Designing a nanobody against a DUF721 domain-containing protein

The target was a DUF721 domain-containing protein from Candidatus Yanofskybacteria.

Target sequence: MFKSIGIITEKRKNFFKNRITKDNSVKDAMEEFLNIFFIKEKKLFKNKITVVISGNNLIISAPNKIVANEMAMRIGELTMIFKKKNLLFDRVIIK

Starting nanobody, numbered sequentially along the chain: QVQLQESGGGLVQAGGSLRLSCAASGSVSSIVTMGWYRQAPGKEREFVAGIDRGGDKDYADSVKGRFTISRDNDTVYLQMNSLKPEDTAVYYCAANVLRRGETFELIRYWGQGTQVTVSS

Co-folded model of the target and the binder:
Amino acid sequence: MFKSIGIITEKRKNFFKNRITKDNSVKDAMEEFLNIFFIKEKKLFKNKITVVISGNNLIISAPNKIVANEMAMRIGELTMIFKKKNLLFDRVIIK
Amino acid sequence: QVQLQESGGGLVQAGGSLRLSCAASGSVSSIVTMGWYRQAPGKEREFVAGIDRGGDKDYADSVKGRFTISRDNDTVYLQMNSLKPEDTAVYYCAANVLRRGETFELIRYWGQGTQVTVSS
Repeated sequence: MFKSIGIITEKRKNFFKNRITKDNSVKDAMEEFLNIFFIKEKKLFKNKITVVISGNNLIISAPNKIVANEMAMRIGELTMIFKKKNLLFDRVIIK
Repeated sequence: QVQLQESGGGLVQAGGSLRLSCAASGSVSSIVTMGWYRQAPGKEREFVAGIDRGGDKDYADSVKGRFTISRDNDTVYLQMNSLKPEDTAVYYCAANVLRRGETFELIRYWGQGTQVTVSS
């Protein structure tokens, strides 16, 4: 694992246990996805890709539109990785 | 927008079979995958089976060999054989829609759910 994928935490009283588990599962899923499709570019991209969980939405910020498009073209594989980890989102945004 | 209408749930004895249907309408050309999830009381919603536009299928380990997903146009079916009490849940149809604009958005739409109850 290189520089971490950023995850913004909500402040509030919490349900920390469930949230921490979900955050870790998302980090694992993104790492797996990047290892499969971006292995040679991984060093350049991992420090510049951020992932935000907001309610049931996942927001992935890519370093540029080209990388965003490459991730979007492989959204099926990312979804499959999410299924394996039982991660459910109503909306996944790649920007 | 996509609307999903489920049918086919009910009460069945262990070892029995049920066939669920999910008809999609609306902006169906934008659907990249369809599938089924289920949620038992007190548990999180979990993936059951999915099918993409190319016909590739995927199953949760707990249902492999017993459940079969299929697609006819914009309708997806789940054939459930050798049902167990552990399969008791509300089954939800889901469709993933990819929207391309200023950003790339994968939006999941859900049906209303259909109850499947498997008695011992």

Every structure and binding outcome described here was predicted by computer, and none was measured in an experiment.

1. The first variant carried I107Y, in the nanobody's CDR3, and its predicted affinity was far lower. Ile107 had rested against Arg91, on a strand of the target. With tyrosine there, the complex could not be modelled reliably, so we have no new contacts to inspect. The larger ring may have been hard to accommodate beside that strand. The starting design remained the parent sequence.

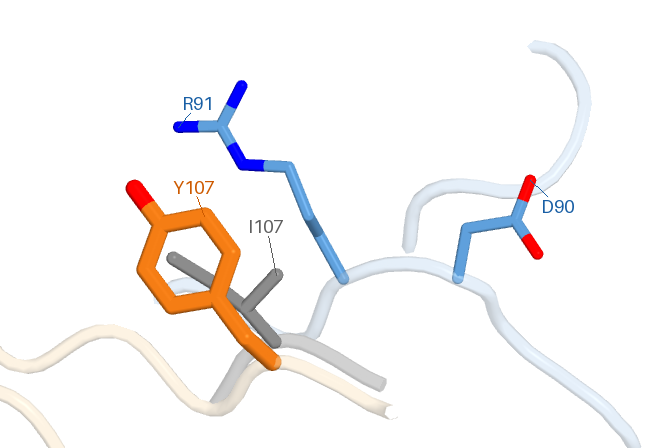
The I107Y swap near target Asp90 and Arg91, with the old side chain in gray, the new one in orange and target residues in blue. Here and below, any dashes link polar atoms that lie close in one sampled model; the text follows the consensus of the predictions, so the two can differ.

2. F104M, also in CDR3, was expected to hurt badly. Phe104 had been doing two jobs: its backbone hydrogen-bonded to the backbone of target Ile94, and its ring lay against Ala68, Asn69 and Ala72 on a target helix. The methionine variant had no dependable bound structure. Methionine is hydrophobic too, but a flexible chain was probably a poor substitute for a broad, flat ring, and the swap was dropped.

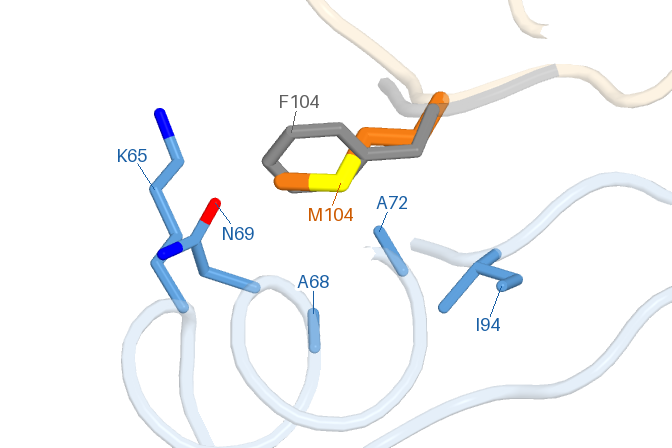
F104M with target Lys65, Ala68, Asn69, Ala72 and Ile94.

3. Next came N96I together with I107T, both in CDR3, and predicted affinity fell sharply. In the parent sequence, Asn96 only grazed target Thr79, while Ile107 leaned on Arg91. One swap removed a polar amide and the other shrank a hydrophobic side chain. With no trustworthy model of the complex, we cannot tell which mattered more. Neither was kept.

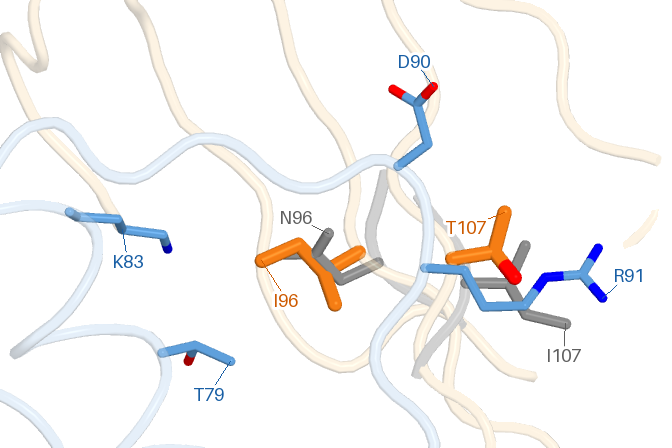
N96I and I107T with target Thr79, Lys83, Asp90 and Arg91.

4. Reversing a CDR3 charge with E105R lowered the predicted affinity. Glu105 had formed a salt bridge with target Arg91 and also touched Ile93. The variant's placement was uncertain, but the chemistry suggests an explanation: an attraction became a likely repulsion, at a spot where the nanobody's Arg99 already sat close to Arg91. Glutamate stayed.

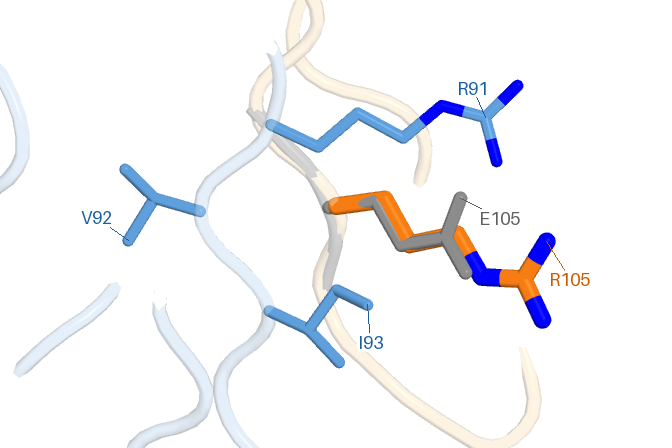
E105R with target Arg91, Val92 and Ile93.

5. K57P in CDR2 and T103V in CDR3 were introduced together, and the pair was expected to help. Position 57 made no lasting contact with the target as either lysine or proline. Val103 lay against target Ile93 and Lys95, just as threonine had, while the nanobody's Glu105 lost its contact with Ile93. Replacing a hydroxyl with a methyl may have suited that stretch of strand, and proline may have stiffened CDR2. The contacts do not settle it, and neither swap was tested alone. This variant became the parent sequence.

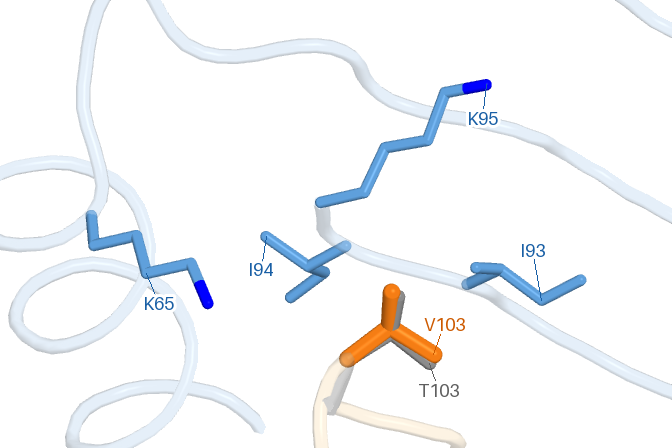
T103V with target Lys65, Ile93, Ile94 and Lys95.

6. With L106I, in CDR3, predicted affinity was lower. Leu106 had touched Ile75 on the target helix and shared a backbone hydrogen bond with Val92 on the strand. Isoleucine kept both, so the contacts alone do not explain the loss. Perhaps branching closer to the backbone made for a poorer fit between helix and strand. Leucine was retained.

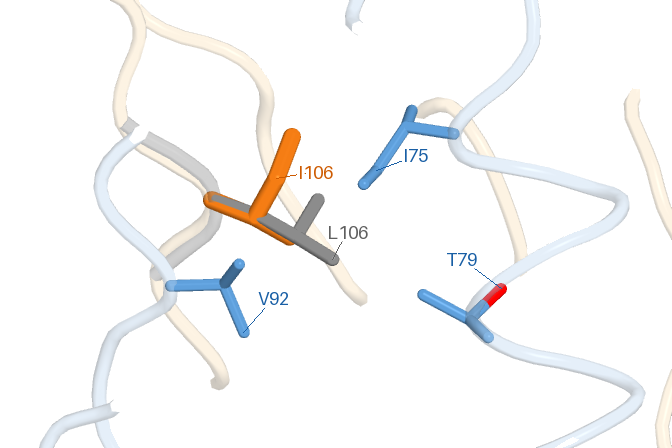
L106I with target Ile75, Thr79 and Val92.

7. The combination of D58E in CDR2 and I107Y in CDR3 was expected to hurt. Asp58 had only brushed target Met80 and Lys83, whereas the longer glutamate settled against Met80 and Lys84. Tyr107 rested on Arg91, which isoleucine had touched only lightly in this parent sequence.

Other contacts moved as well. The nanobody's Val32, Thr33 and Leu98 reached target Ile75, Gly76 and Ala72, respectively. However, its Arg45 left target Leu88, and its Arg108 lost both its packing and its backbone hydrogen bond with target Asp90. Gains along the helix may not have made up for losses near the strand. Tyrosine had already fared poorly alone, but the blame here cannot be divided, and both swaps were set aside.

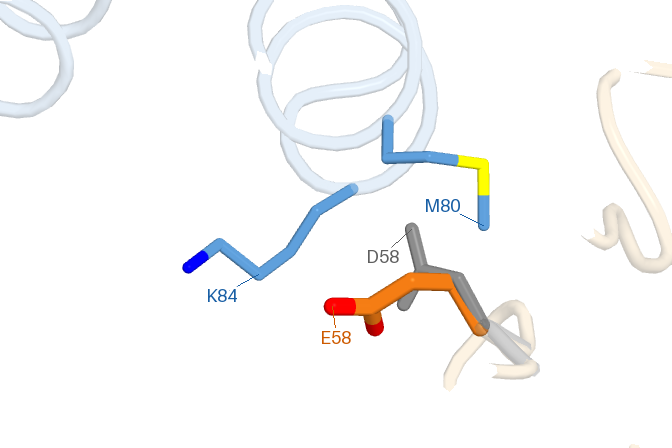
D58E with target Met80 and Lys84, the old binder laid onto the new pose.

8. F104L and L106P, made together in CDR3, gave a much lower predicted affinity. Both original residues had hydrogen-bonded through their backbones to the target strand, Phe104 at Ile94 and Leu106 at Val92, while their side chains reached the helix. No convincing complex emerged for the variant. Leucine lacks the aromatic ring, and proline has no backbone NH to offer a neighboring strand, so either could have been damaging. The parent sequence stood.

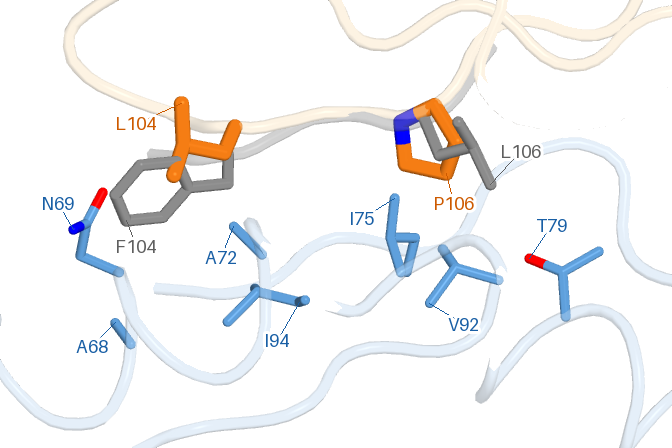
F104L and L106P with target Ala68, Asn69, Ala72, Ile75, Thr79, Val92 and Ile94.

9. When V103P was paired with L106I, the expected harm was large. Val103 had covered target Ile93 and Lys95, and Leu106 had contacted Ile75 and Val92, but the variant could not be placed with any certainty. L106I alone had cost less in the same parent sequence and had kept its contacts. That suggests the proline added damage, perhaps by distorting the CDR3 backbone where it ran along the target strand. Both swaps were discarded.

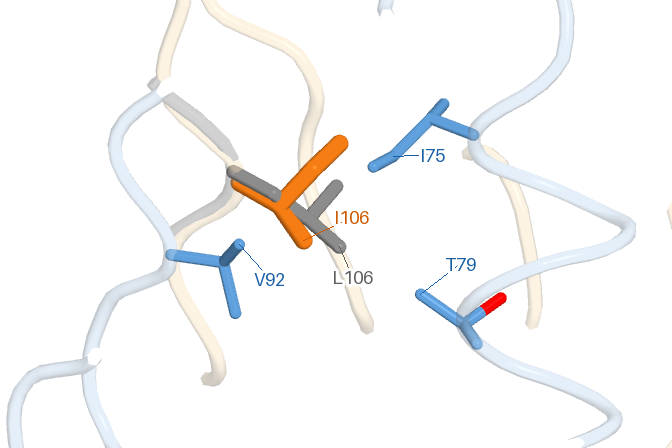
L106I with target Ile75, Thr79 and Val92.

10. For R108Q, in CDR3, predicted affinity was far higher. Arg108 had lain against Asp90 in a target loop and hydrogen-bonded to it backbone to backbone. Glutamine kept the hydrogen bond, though not the packing. Elsewhere, the nanobody's Phe47 and Asp58 came against target Lys84, with Asp58 forming a salt bridge, while its Arg45 lost touch with Leu88.

Why give up an arginine beside an aspartate? The two had not been modelled as a salt bridge, and this face of the target also carries Lys83, Lys84 and Arg91. Removing a positive charge may have let the nanobody settle more comfortably against it. The variant took over as the parent sequence.

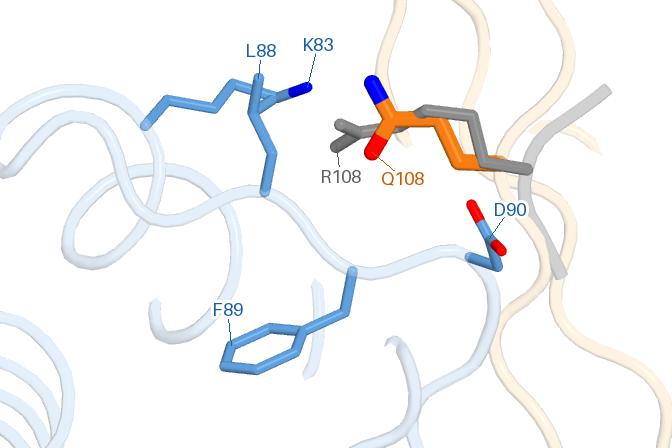
R108Q with target Lys83, Leu88, Phe89 and Asp90.

11. F104Y left predicted affinity essentially unchanged. Like phenylalanine, tyrosine lay against target Ala68, Asn69 and Ala72 and kept the backbone bond to Ile94. It added a hydrogen bond to Asn69 but lost the packing against Ile94, and these may have offset each other. The site appeared to accept either ring, and phenylalanine stayed in the parent sequence.

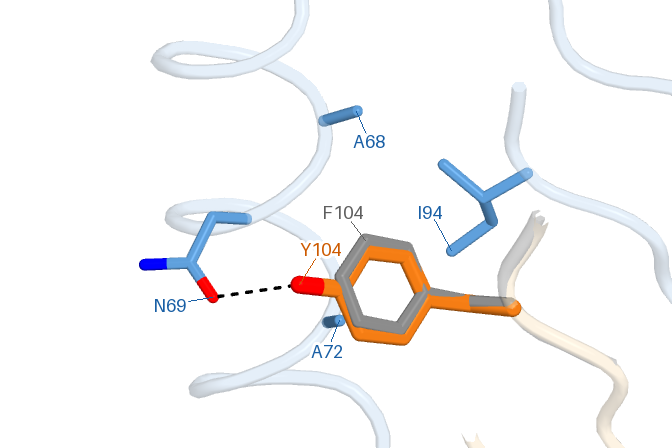
F104Y with target Ala68, Asn69, Ala72 and Ile94.

12. The swaps D58F in CDR2 and N96F in CDR3 were expected to hurt severely. By now, Asp58 had its salt bridge to target Lys84, and Asn96 sat against Thr79 and hydrogen-bonded to Lys83. A phenylalanine side chain can form neither bond. The variant gave no reliable bound model, plausibly because two lysines lost their polar partners and faced bulky rings instead. The separate costs remained unknown, and neither swap went forward.

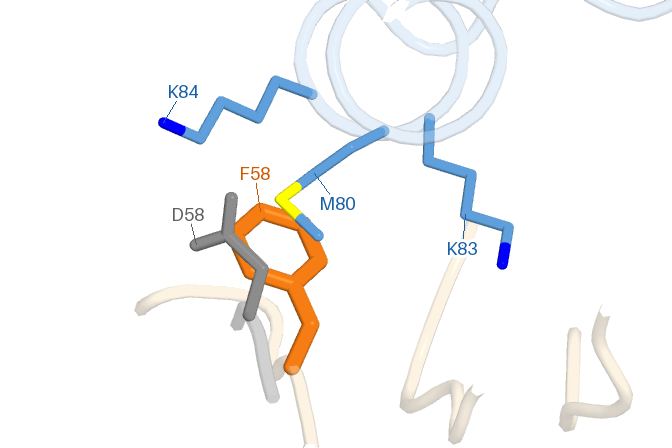
D58F with target Met80, Lys83 and Lys84.

13. I51L, in CDR2, made no appreciable difference to predicted affinity. Isoleucine had only skimmed target Met80, and leucine did the same. This marginal contact seemed indifferent to the choice between two similar hydrophobic side chains, so the parent sequence was left as it was.

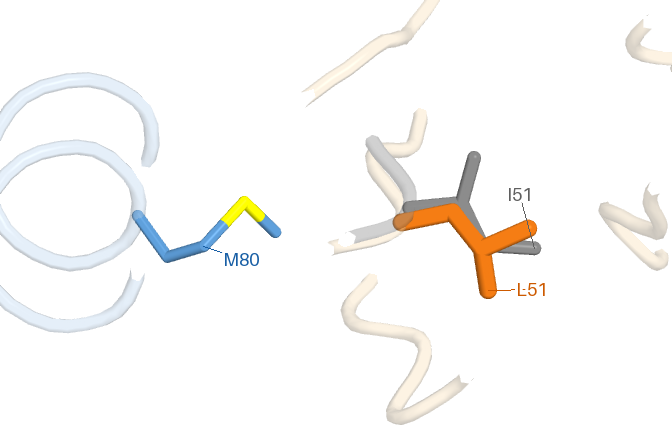
I51L with target Met80.

14. Putting F104L and I107L into CDR3 brought predicted affinity down steeply. Leu107 still touched target Arg91, as isoleucine had. Leu104 kept the backbone bond to Ile94 but lost the ring's packing against Ala68, Asn69, Ala72 and Ile94. The nanobody's Glu102 also lost a backbone hydrogen bond to target Lys65. The missing ring is the likelier cause, consistent with the methionine result, although this pair cannot isolate it. The variant was dropped.

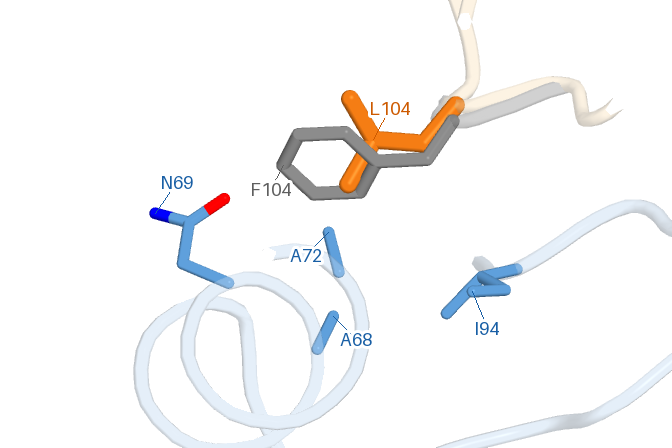
F104L with target Ala68, Asn69, Ala72 and Ile94.

15. F104K was expected to hurt greatly. Where phenylalanine had spanned target Ala68, Asn69, Ala72 and Ile94, lysine yielded no credible bound arrangement. A flexible, charged chain was probably ill suited to this largely nonpolar patch, and Phe104 was kept.

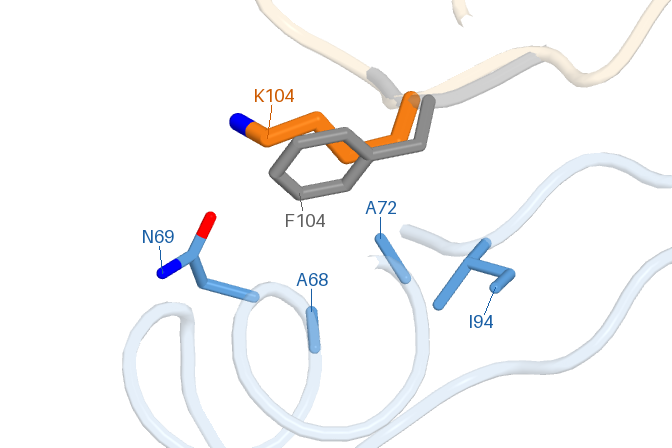
F104K with target Ala68, Asn69, Ala72 and Ile94.

16. With D52L, in CDR2, predicted affinity was higher. Aspartate had made only glancing contact with target Met80, whereas leucine nestled against Gly76, Glu77 and Met80 on the helix. The nanobody's Leu98 also gained contact with target Ile75, and its Gln108 with Asp90. Leucine probably covered the surface left open by the glycine, while removing a negative charge from the neighborhood of Glu77. This swap was carried forward.

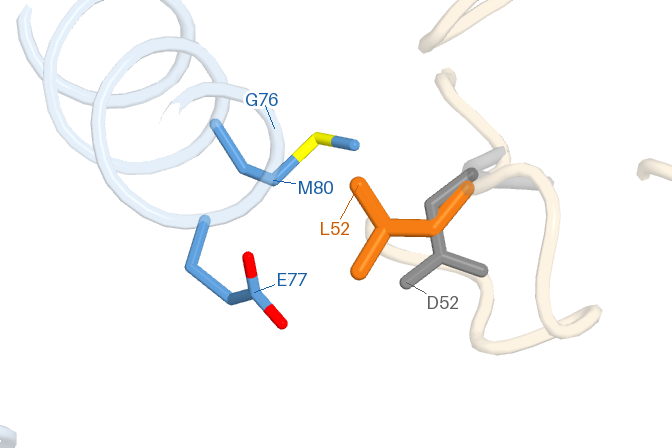
D52L with target Gly76, Glu77 and Met80.

The best design overall carried D52L, K57P, T103V and R108Q. Its predicted affinity was far higher than that of the start, and its interface was modelled with confidence.

Final sequence: QVQLQESGGGLVQAGGSLRLSCAASGSVSSIVTMGWYRQAPGKEREFVAGILRGGDPDYADSVKGRFTISRDNDTVYLQMNSLKPEDTAVYYCAANVLRRGEVFELIQYWGQGTQVTVSS

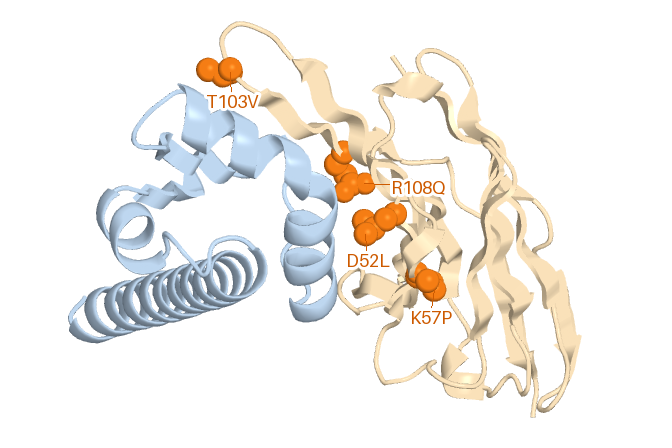
The whole final complex, with the target in pale blue, the nanobody in pale orange and the side chains that differ from the start as orange spheres.

So what did this target want from a binder? The predictions favored a CDR3 running along the target's strand, with backbone hydrogen bonds from nanobody positions 104, 106 and 108 to Ile94, Val92 and Asp90. On that scaffold they favored an aromatic ring at 104, leucine at 106, isoleucine at 107, glutamate at 105 facing Arg91, and neutral glutamine over arginine at 108. Valine at 103 and proline at 57 were favored as a pair.

Along the target's helix, the models preferred hydrophobic leucine at nanobody position 52, and polar partners for the lysines: Asp58 for Lys84, and Asn96 and Tyr37 for Lys83. The nanobody's framework completed the interface, with Phe47 against those lysines and Tyr37 and Trp110 against target Leu88.

The predictions argued against a nonaromatic residue at 104, a positive charge at 105 or 108, and isoleucine at 106 or tyrosine at 107. On the weaker evidence of paired swaps, they also argued against proline in the strand-pairing stretch of CDR3 and against bulky hydrophobic residues in place of Asp58 and Asn96.